# A nanobody against a Chryseobacterium plasmid stabilization protein

Target, the plasmid stabilization protein from Chryseobacterium: MRYEVSEKAQEDLLNIESYLLEEWNIDVLIDFFHKFQKAIDILLIKKVIFQKYEDTHFYKFILTKHNTVIYSYGDDVLYIHRILQNFQDPDENYKSVTT

Starting nanobody, numbered sequentially along the chain: EVQLQASGGGFVQPGGSLRLSCAASGATDGDTIRGWFRQAPGKEREFVSAIREGITTVHYYADSVKGRFTISRDNSKNTVYLQMNSLRAEDTATYYCAWYDFDDSDYTITYWGQGTQVTVSS

Predicted complex (target, then binder):
């Protein structure tokens, strides 16, 4: 199975990584990216208990205490749709996934 | 096992340019972080620049070098470059390259090259 990261999720990654580098340091950024790559590996082999995101057809994977990955599967592809901030307004997070 | 060799250092006047190279021997995975650090005598090692490979390639720079230094790579040769322009006396340091291994549960810098000396002096 291969994976694809949506344009919105790529922007989410860049924003998170830039924030971590600017407000913390390179080591914190490296740790975050490492966790993201490990999450992709776990999702590619489906070693997860699937948790639905709200009333959507998307699933959620808690990446860190601050971030959640929104994903789905189709035609032997893992799709990464968003990387949400856990403490943001739930209605804004929902709109960002469903629009 | 990856072994790294940094090269391209030397003497240069303020305002000058140098290009550093970090060549890897041995196999590496595709998605990696490759970086440059520097250490001046009596100072702690500090971050300079990194290139993050993944779905997209992203370049990171310390504030002190933004706009003056450019990191790049040659995938077919396992080599990372640091183009250093508008050099200043405070850029004088031993420059080290580092590649990060993501196979462990705890992150550490796995591979360090021998340093290359950059001296910026009138």
């Amino acid at each position: 199975m291969r994976y694809e990261v949506s344009e919105k999720a790529q922007e989410d990654l860049l924003n998170i990584e830039s924030y971590l580098l600017e407000e913390w340091n390179i080591d914190v950024l490296i740790d975050f990216f490492h966790k993201f790559q490990k999450a992709i590996d776990i999702l590619l082999i489906k070693k997860v208990i699937f948790q639905k995101y709200e009333d959507t057809h998307f699933y959620k994977f808690i990446l860190t205490k601050h971030n959640t990955v929104i994903y789905s599967y189709g035609d032997d592809v893992l799709y990464i749709h968003r990387i949400l901030q856990n403490f943001q307004d739930p209605d804004e997070n929902y709109k960002s996934v469903t629009t | 096992e990856v072994q790294l060799q940094a090269s391209g250092g030397g003497f240069v006047q303020p305002g000058g340019s140098l290009r550093l190279s970090c060549a890897a021997s041995g196999a590496t995975d595709g998605d990696t972080i490759r970086g440059w650090f520097r250490q001046a005598p009596g100072k702690e090692r500090e971050f300079v620049s990194a290139i993050r490979e993944g779905i997209t390639t992203v370049h990171y720079y310390a504030d002190s070098v933004k706009g003056r230094f450019t990191i790049s790579r040659d995938n077919s040769k396992n080599t990372v470059y640091l183009q250093m322009n508008s050099l200043r006396a405070e850029d004088t340091a031993t420059y080290y390259c580092a590649w990060y291994d993501f196979d462990d549960s705890d992150y550490t810098i796995t591979y360090w090259g021998q340093g290359t000396q950059v001296t910026v002096s009138s």

All structures and binding outcomes here were predicted by computation, and none was measured in an assay.

## The CDR2 and CDR3 loops

The first trial put arginine in place of the binder's Glu53, serine in place of Ile55 and phenylalanine in place of Asp104. Ile55 had rested against the target's Tyr3, Val5 and Gln10, while Glu53 grazed its Phe33 and Asp104 its Lys38. Of the two, the starting design was by far the better predicted binder and remained the reference, the best design so far. The variant could not be placed reliably on the target, so no single mutation could be blamed.

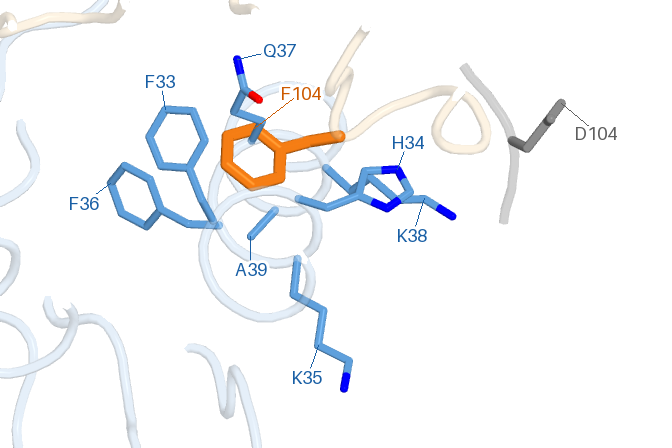
Phenylalanine in place of Asp104, overlaid on the reference pose near target His34, Gln37 and Lys38, with the old side chain gray, the new one orange and target residues blue. Each close-up shows one of several predicted models, with close polar atoms joined by dashes; only those that persist from model to model count as bonds in the text.

The next trial again put serine in place of Ile55, now with lysine in place of Tyr100 and glycine in place of Ser105. Tyr100 had lain against the target's Ile30, and Ser105 had brushed its His34 and Lys38. The mutations strongly disfavored predicted binding, again leaving no dependable pose. Losing the hydrophobic Ile55 was a plausible shared cause, though a charge beside target Ile30 could also have hurt.

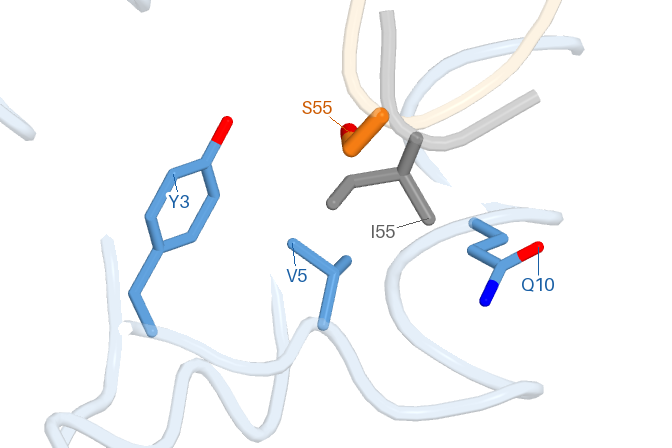
Serine in place of Ile55, overlaid on the reference pose beside target Tyr3, Val5 and Gln10.

Phenylalanine then went in place of Gly54, a CDR2 residue with no steady contact. The reference was outperformed in the prediction, and this variant replaced it. The ring reached the target's Tyr3, Val5, Leu13, Phe33, Phe36 and Ile40, a hydrophobic pocket between strand and helices, and burying that surface probably explained the gain. Elsewhere, binder Tyr60 settled against target Glu17, and Ile55 let go of target Gln10.

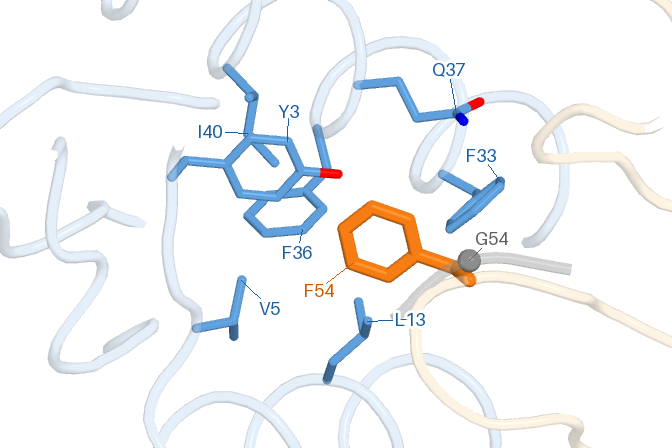
Phenylalanine in place of Gly54 among target Tyr3, Val5, Leu13, Phe33, Phe36 and Ile40.

## CDR1 and CDR3 along the target's Ile30 helix

One trial combined alanine in place of the binder's Asp31, glycine in place of Ser105 and threonine in place of Ile109. Asp31 had skimmed the target's Tyr3 and Gln37, Ser105 its His34 and Lys38, and Ile109 made no lasting contact. Neither design was the better predicted binder, so the reference stayed. Ala31 and Thr109 had no steady partners, and Gly105 kept the same light touch. Binder Thr32 gained contact with target Phe33 and a hydrogen bond to Gln37, without evident benefit.

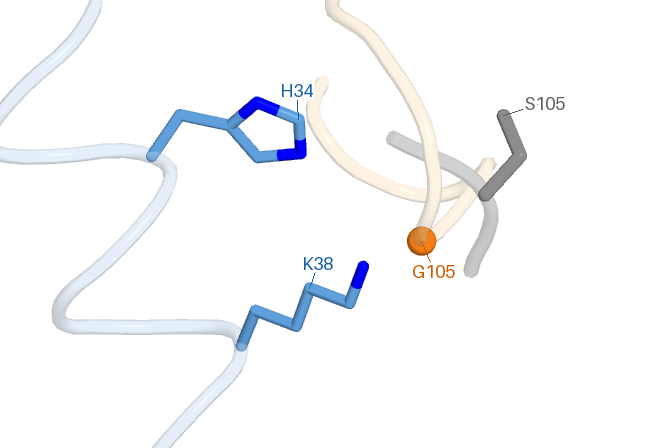
Glycine in place of Ser105 near target His34 and Lys38.

Within CDR3 came isoleucine in place of Tyr100, aspartate in place of Phe102 and arginine in place of Asp103. Tyr100 had met the target's Ile30, Phe102 had covered its Ile30, Phe33, His34 and Gln37, and Asp103 had just reached His34. Together they disfavored modelled binding. Ile100 still met Ile30 and Arg103 grazed Gln37, but Asp102 kept only His34. Trading a ring for a charge over hydrophobic surface was the likeliest cost, though it was not isolated.

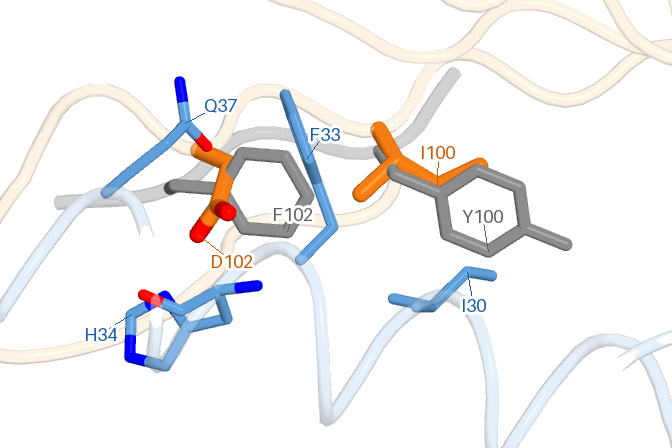
Aspartate in place of Phe102 and isoleucine in place of Tyr100, facing target Ile30, Phe33, His34 and Gln37.

## Around the target's Phe33

The following trial put glycine in place of Ile33, asparagine in place of Arg52 and aspartate in place of Glu53. Ile33 had pressed against the target's Ile30 and Phe33. Arg52 had formed a salt bridge with its Glu17 and leaned on Phe33, which Glu53 only brushed. The reference was expected to bind far better, and the variant found no convincing pose. Removing hydrophobic bulk and a charge pair together probably undermined the center of the interface.

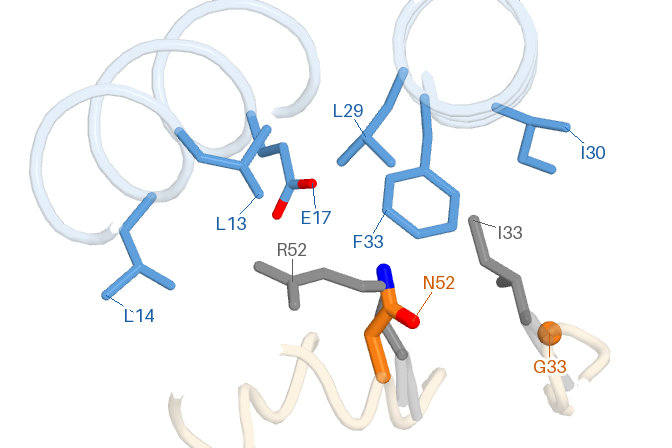
Asparagine in place of Arg52 and glycine in place of Ile33, overlaid on the reference pose near target Glu17, Ile30 and Phe33.

Threonine was then tried in place of Phe54, the ring in the target's hydrophobic pocket. Neither design came out ahead in predicted binding, and Phe54 was kept. Thr54 touched only target Phe33, but binder Ile55 picked up Phe33 and Phe36, and Thr56 reached target Gln10. The neighbors may have compensated, which suggested that the loop had more than one way to cover this surface.

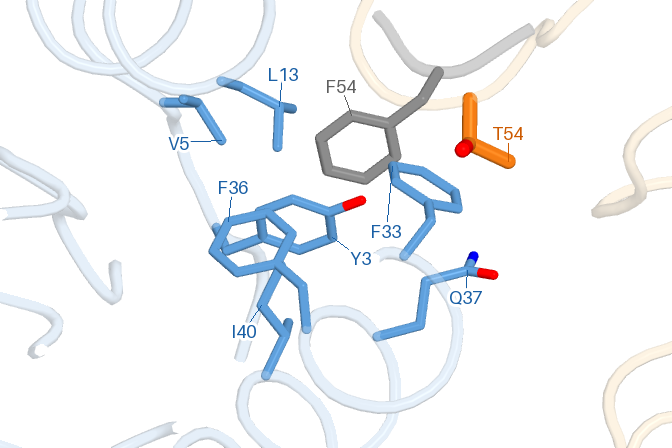
Threonine in place of Phe54 beside target Tyr3, Phe33, Phe36 and Ile40.

Tryptophan in place of Phe54, in the same pocket, disfavored predicted binding. It hydrogen-bonded to the target's Tyr3 and lay against Phe33, Phe36, Gln37 and Ile40, but missed Val5 and Leu13. The larger ring perhaps could not seat as deeply, and the hydrogen bond did not make up the difference.

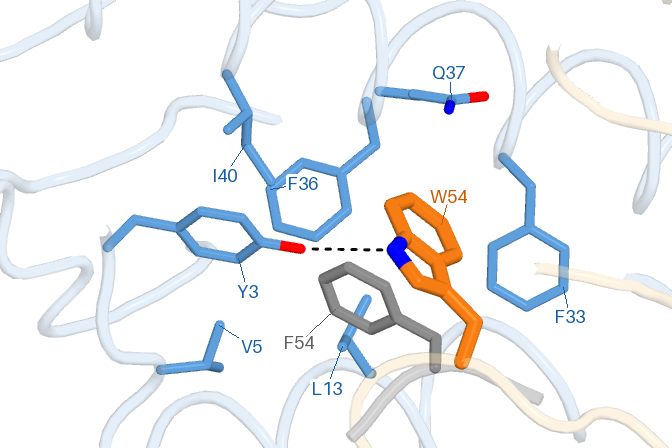
Tryptophan in place of Phe54 among target Tyr3, Val5, Leu13, Phe33, Phe36 and Ile40.

## CDR3 near the target's His34 and Lys38

Leucine went in place of Ser105, which had lightly touched the target's His34 and Lys38. The reference was matched in the prediction and stayed. Leu105 found no steady partner, so its hydrophobic bulk apparently went unused.

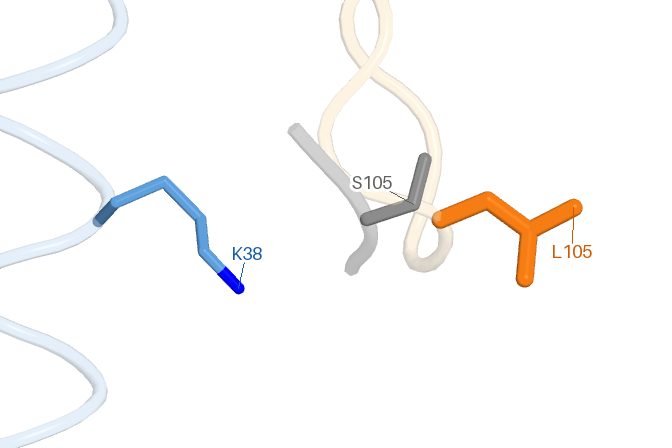
Leucine in place of Ser105 near target Lys38.

Lysine was put in place of Tyr107, a residue in marginal contact with the target's His34. Neither version was predicted to bind better, and tyrosine was retained. Lys107 grazed His34 just as lightly, suggesting a largely exposed position.

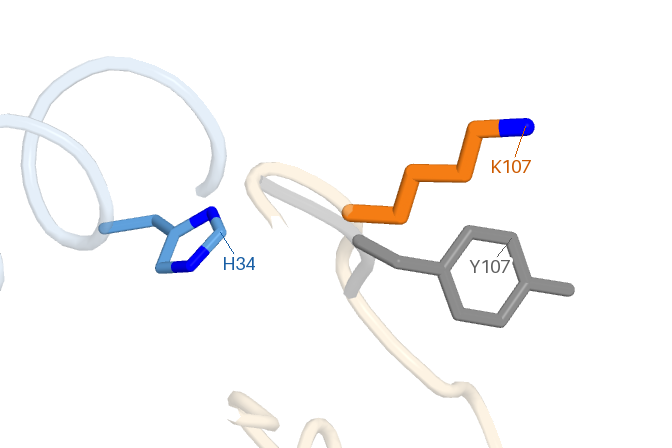
Lysine in place of Tyr107 near target His34.

Glutamine in place of Asp104, which sat at the fringe of the target's Lys38, had a neutral influence on computed binding and was not kept. The faint contact persisted, so the aspartate's charge had probably contributed little.

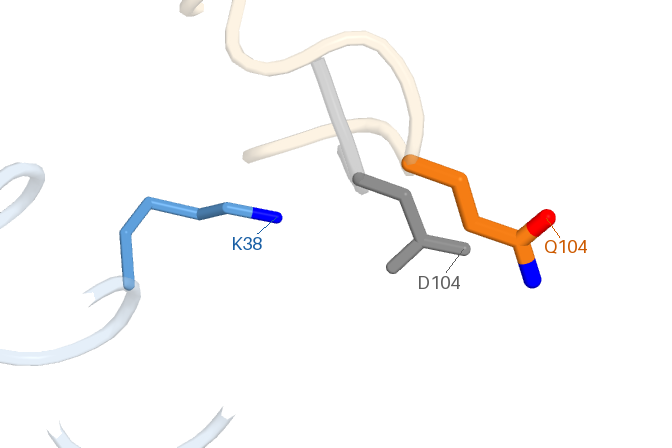
Glutamine in place of Asp104 near target Lys38.

## The helix face from the target's Ile30 to Asp41

A further trial combined alanine in place of the binder's Asp31, arginine in place of Thr32 and tyrosine in place of Thr108. Asp31 had skimmed the target's Tyr3 and Gln37, Thr32 had no steady contact, and Thr108 had hydrogen-bonded to its His34. The variant was predicted to outperform the reference and took over, carrying all three mutations forward.

Ala31 made no lasting contact. Arg32 lay along the target's Phe33 and Gln37 and hydrogen-bonded to the latter. Tyr108 covered the target's Ile30 and His34 and hydrogen-bonded to its Asp31, while binder Ser105 reached target Asp41. Both larger side chains seemed to extend the grip on this helix, but this trial could not divide the credit.

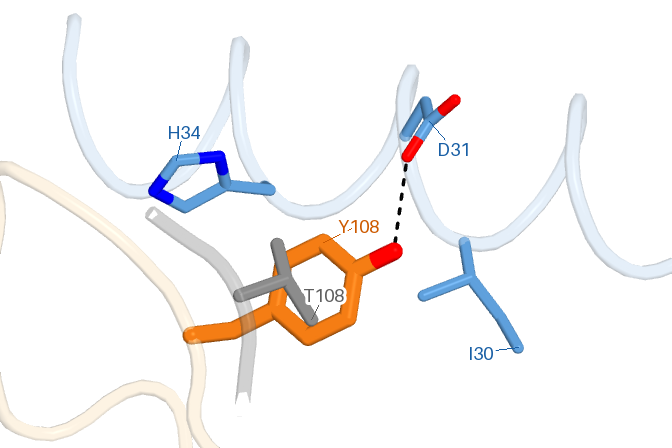
Tyrosine in place of Thr108 against target Ile30, Asp31 and His34.

Valine then went in place of Ile33, which lay against the target's Ile30 and Phe33. The reference was the better predicted binder of the two. Val33 kept both partners, although binder Ser105 lost its backbone hydrogen bond to target His34 and its contact with Asp41. The shorter side chain may have fitted less snugly, but the contacts alone did not establish the cause.

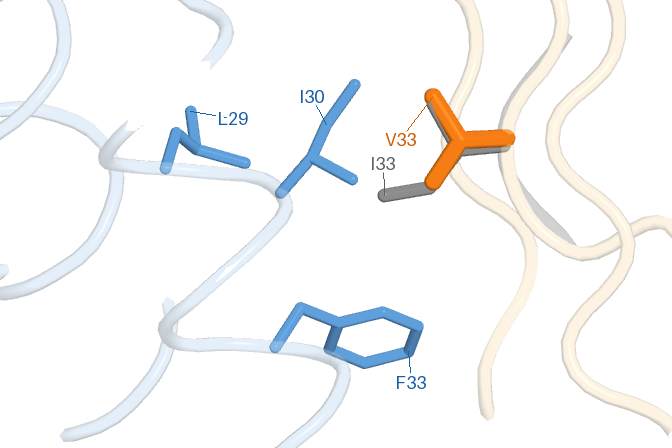
Valine in place of Ile33 beside target Leu29, Ile30 and Phe33.

Glycine was tried alone in place of Ser105, which in the reference held those links to the target's His34 and Asp41. It was neutral for predicted binding, and serine stayed. Gly105 merely brushed target His34 and Lys38, so the serine's contacts appeared dispensable.

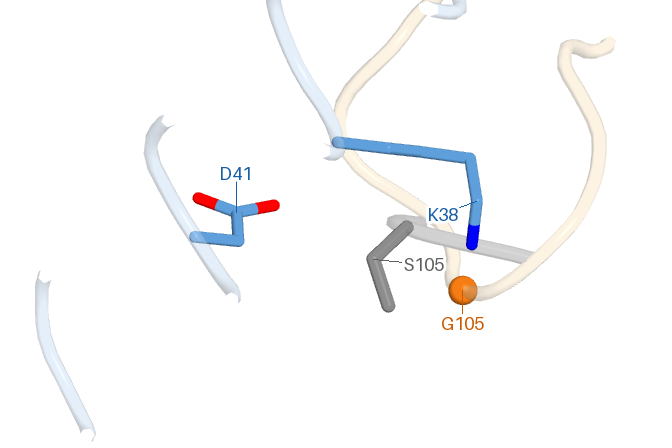
Glycine in place of Ser105 near target Lys38 and Asp41.

Next came serine in place of Phe102, whose ring covered the target's Ile30, Phe33 and His34. The reference remained the better binder in the model. Ser102 hydrogen-bonded to target Gln37, while binder Arg32 and Phe54 lost interactions with that residue, and the backbone bond to target His34 passed from Ser105 to Asp106. As with aspartate earlier, a small polar group probably could not replace the ring's hydrophobic cover.

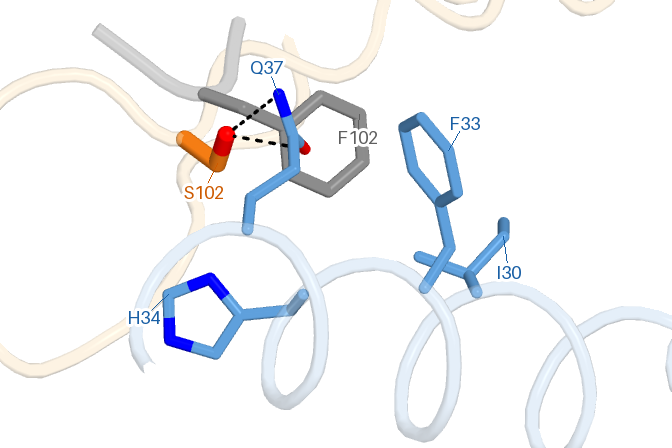
Serine in place of Phe102, facing target Ile30, Phe33, His34 and Gln37.

## The target's Glu17, Asp31 and hydrophobic pocket

Threonine was put in place of Arg52, the salt-bridge partner of the target's Glu17 and a neighbor of its Phe33. The reference was by far the better predicted binder. Thr52 still hydrogen-bonded to Glu17, but it left Phe33, as did binder Arg32 and Ile33, and new contacts appeared with target Leu13, Ser18 and Ile26. The binder seemed to shift without arginine's charge and reach, consistent with the earlier variant carrying asparagine here.

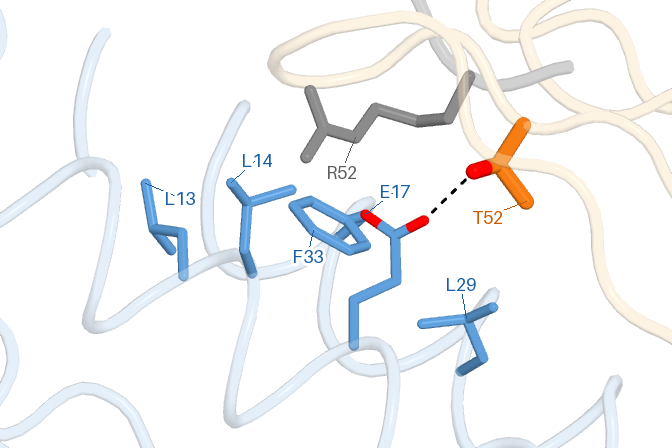
Threonine in place of Arg52 near target Leu13, Glu17 and Phe33.

Threonine was restored in place of Tyr108, which had covered the target's Ile30 and His34 and bonded to its Asp31. The reversal disfavored predicted binding. Thr108 only skimmed Ile30 and His34, the hydrogen bond vanished, and binder Ser105 lost target Asp41. This isolated a contribution from tyrosine, probably through both ring and hydroxyl.

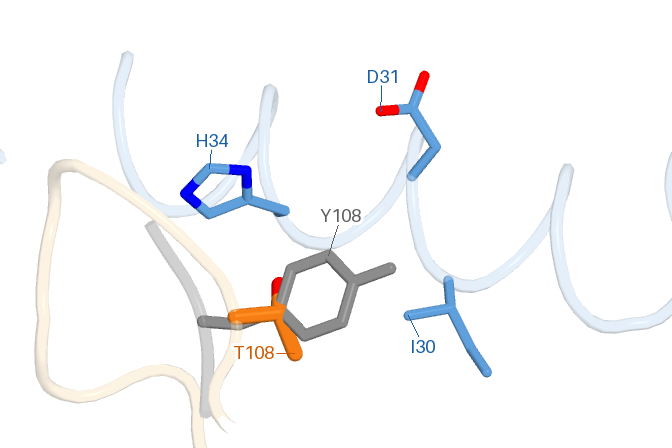
Threonine in place of Tyr108 near target Ile30, Asp31 and His34.

Another trial combined valine in place of Phe54, isoleucine in place of Val58 and tyrosine in place of Ser105. Phe54 had filled the target's pocket, Val58 had touched its Leu14, and Ser105 had met its His34 and Asp41. The reference was expected to remain much the better binder. Val54 kept only target Phe33, Ile58 held Leu14, and Tyr105 grazed His34 and Lys38. Binder Ile55 moved onto target Phe33 and Phe36, while Arg32 lost Phe33. Emptying the pocket may have contributed, but threonine had been tolerated there with a similar rearrangement, so the contacts did not explain so large a drop.

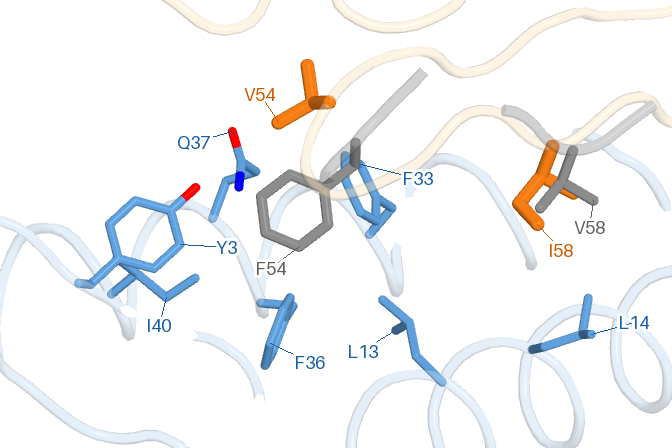
Valine in place of Phe54 and isoleucine in place of Val58, near target Tyr3, Leu14, Phe33 and Phe36.

## What the target wants from a binder

The best design carried Ala31, Arg32, Phe54 and Tyr108. It was predicted to bind far better than the starting nanobody, with a confidently modelled interface.

Its sequence: EVQLQASGGGFVQPGGSLRLSCAASGATDGARIRGWFRQAPGKEREFVSAIREFITTVHYYADSVKGRFTISRDNSKNTVYLQMNSLRAEDTATYYCAWYDFDDSDYYITYWGQGTQVTVSS

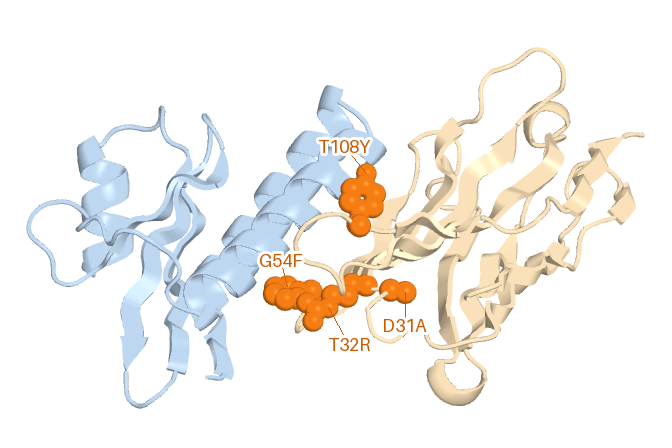
The whole final complex, with the target pale blue, the binder pale orange and side chains that differ from the start as orange spheres.

The predictions favored hydrophobic cover over the target's Ile30 and Phe33, anchored by a salt bridge to its Glu17. That meant the binder's long, positive Arg52, the full bulk of Ile33, an aromatic ring at 102, and tyrosine at 108 to span the helix and reach target Asp31. At binder position 54, phenylalanine beat glycine and tryptophan, although threonine matched it in the one background tested.

Binder Arg32 and Ile55 looked useful, and Tyr100 added cover over target Ile30, but none was changed alone. Framework Phe37, Phe47 and Tyr60 covered the target's Leu21, Ile26 and Leu29 between them and went untested. Binder positions 104, 105 and 107 tolerated the single mutations tried but offered no gain.

The predictions argued against shortening Arg52 or Ile33, putting small polar residues at 102 or 108, and enlarging position 54 to tryptophan. At 52, 54 and 102, a hydrogen bond did not compensate for a lost charge pair or lost hydrophobic contact.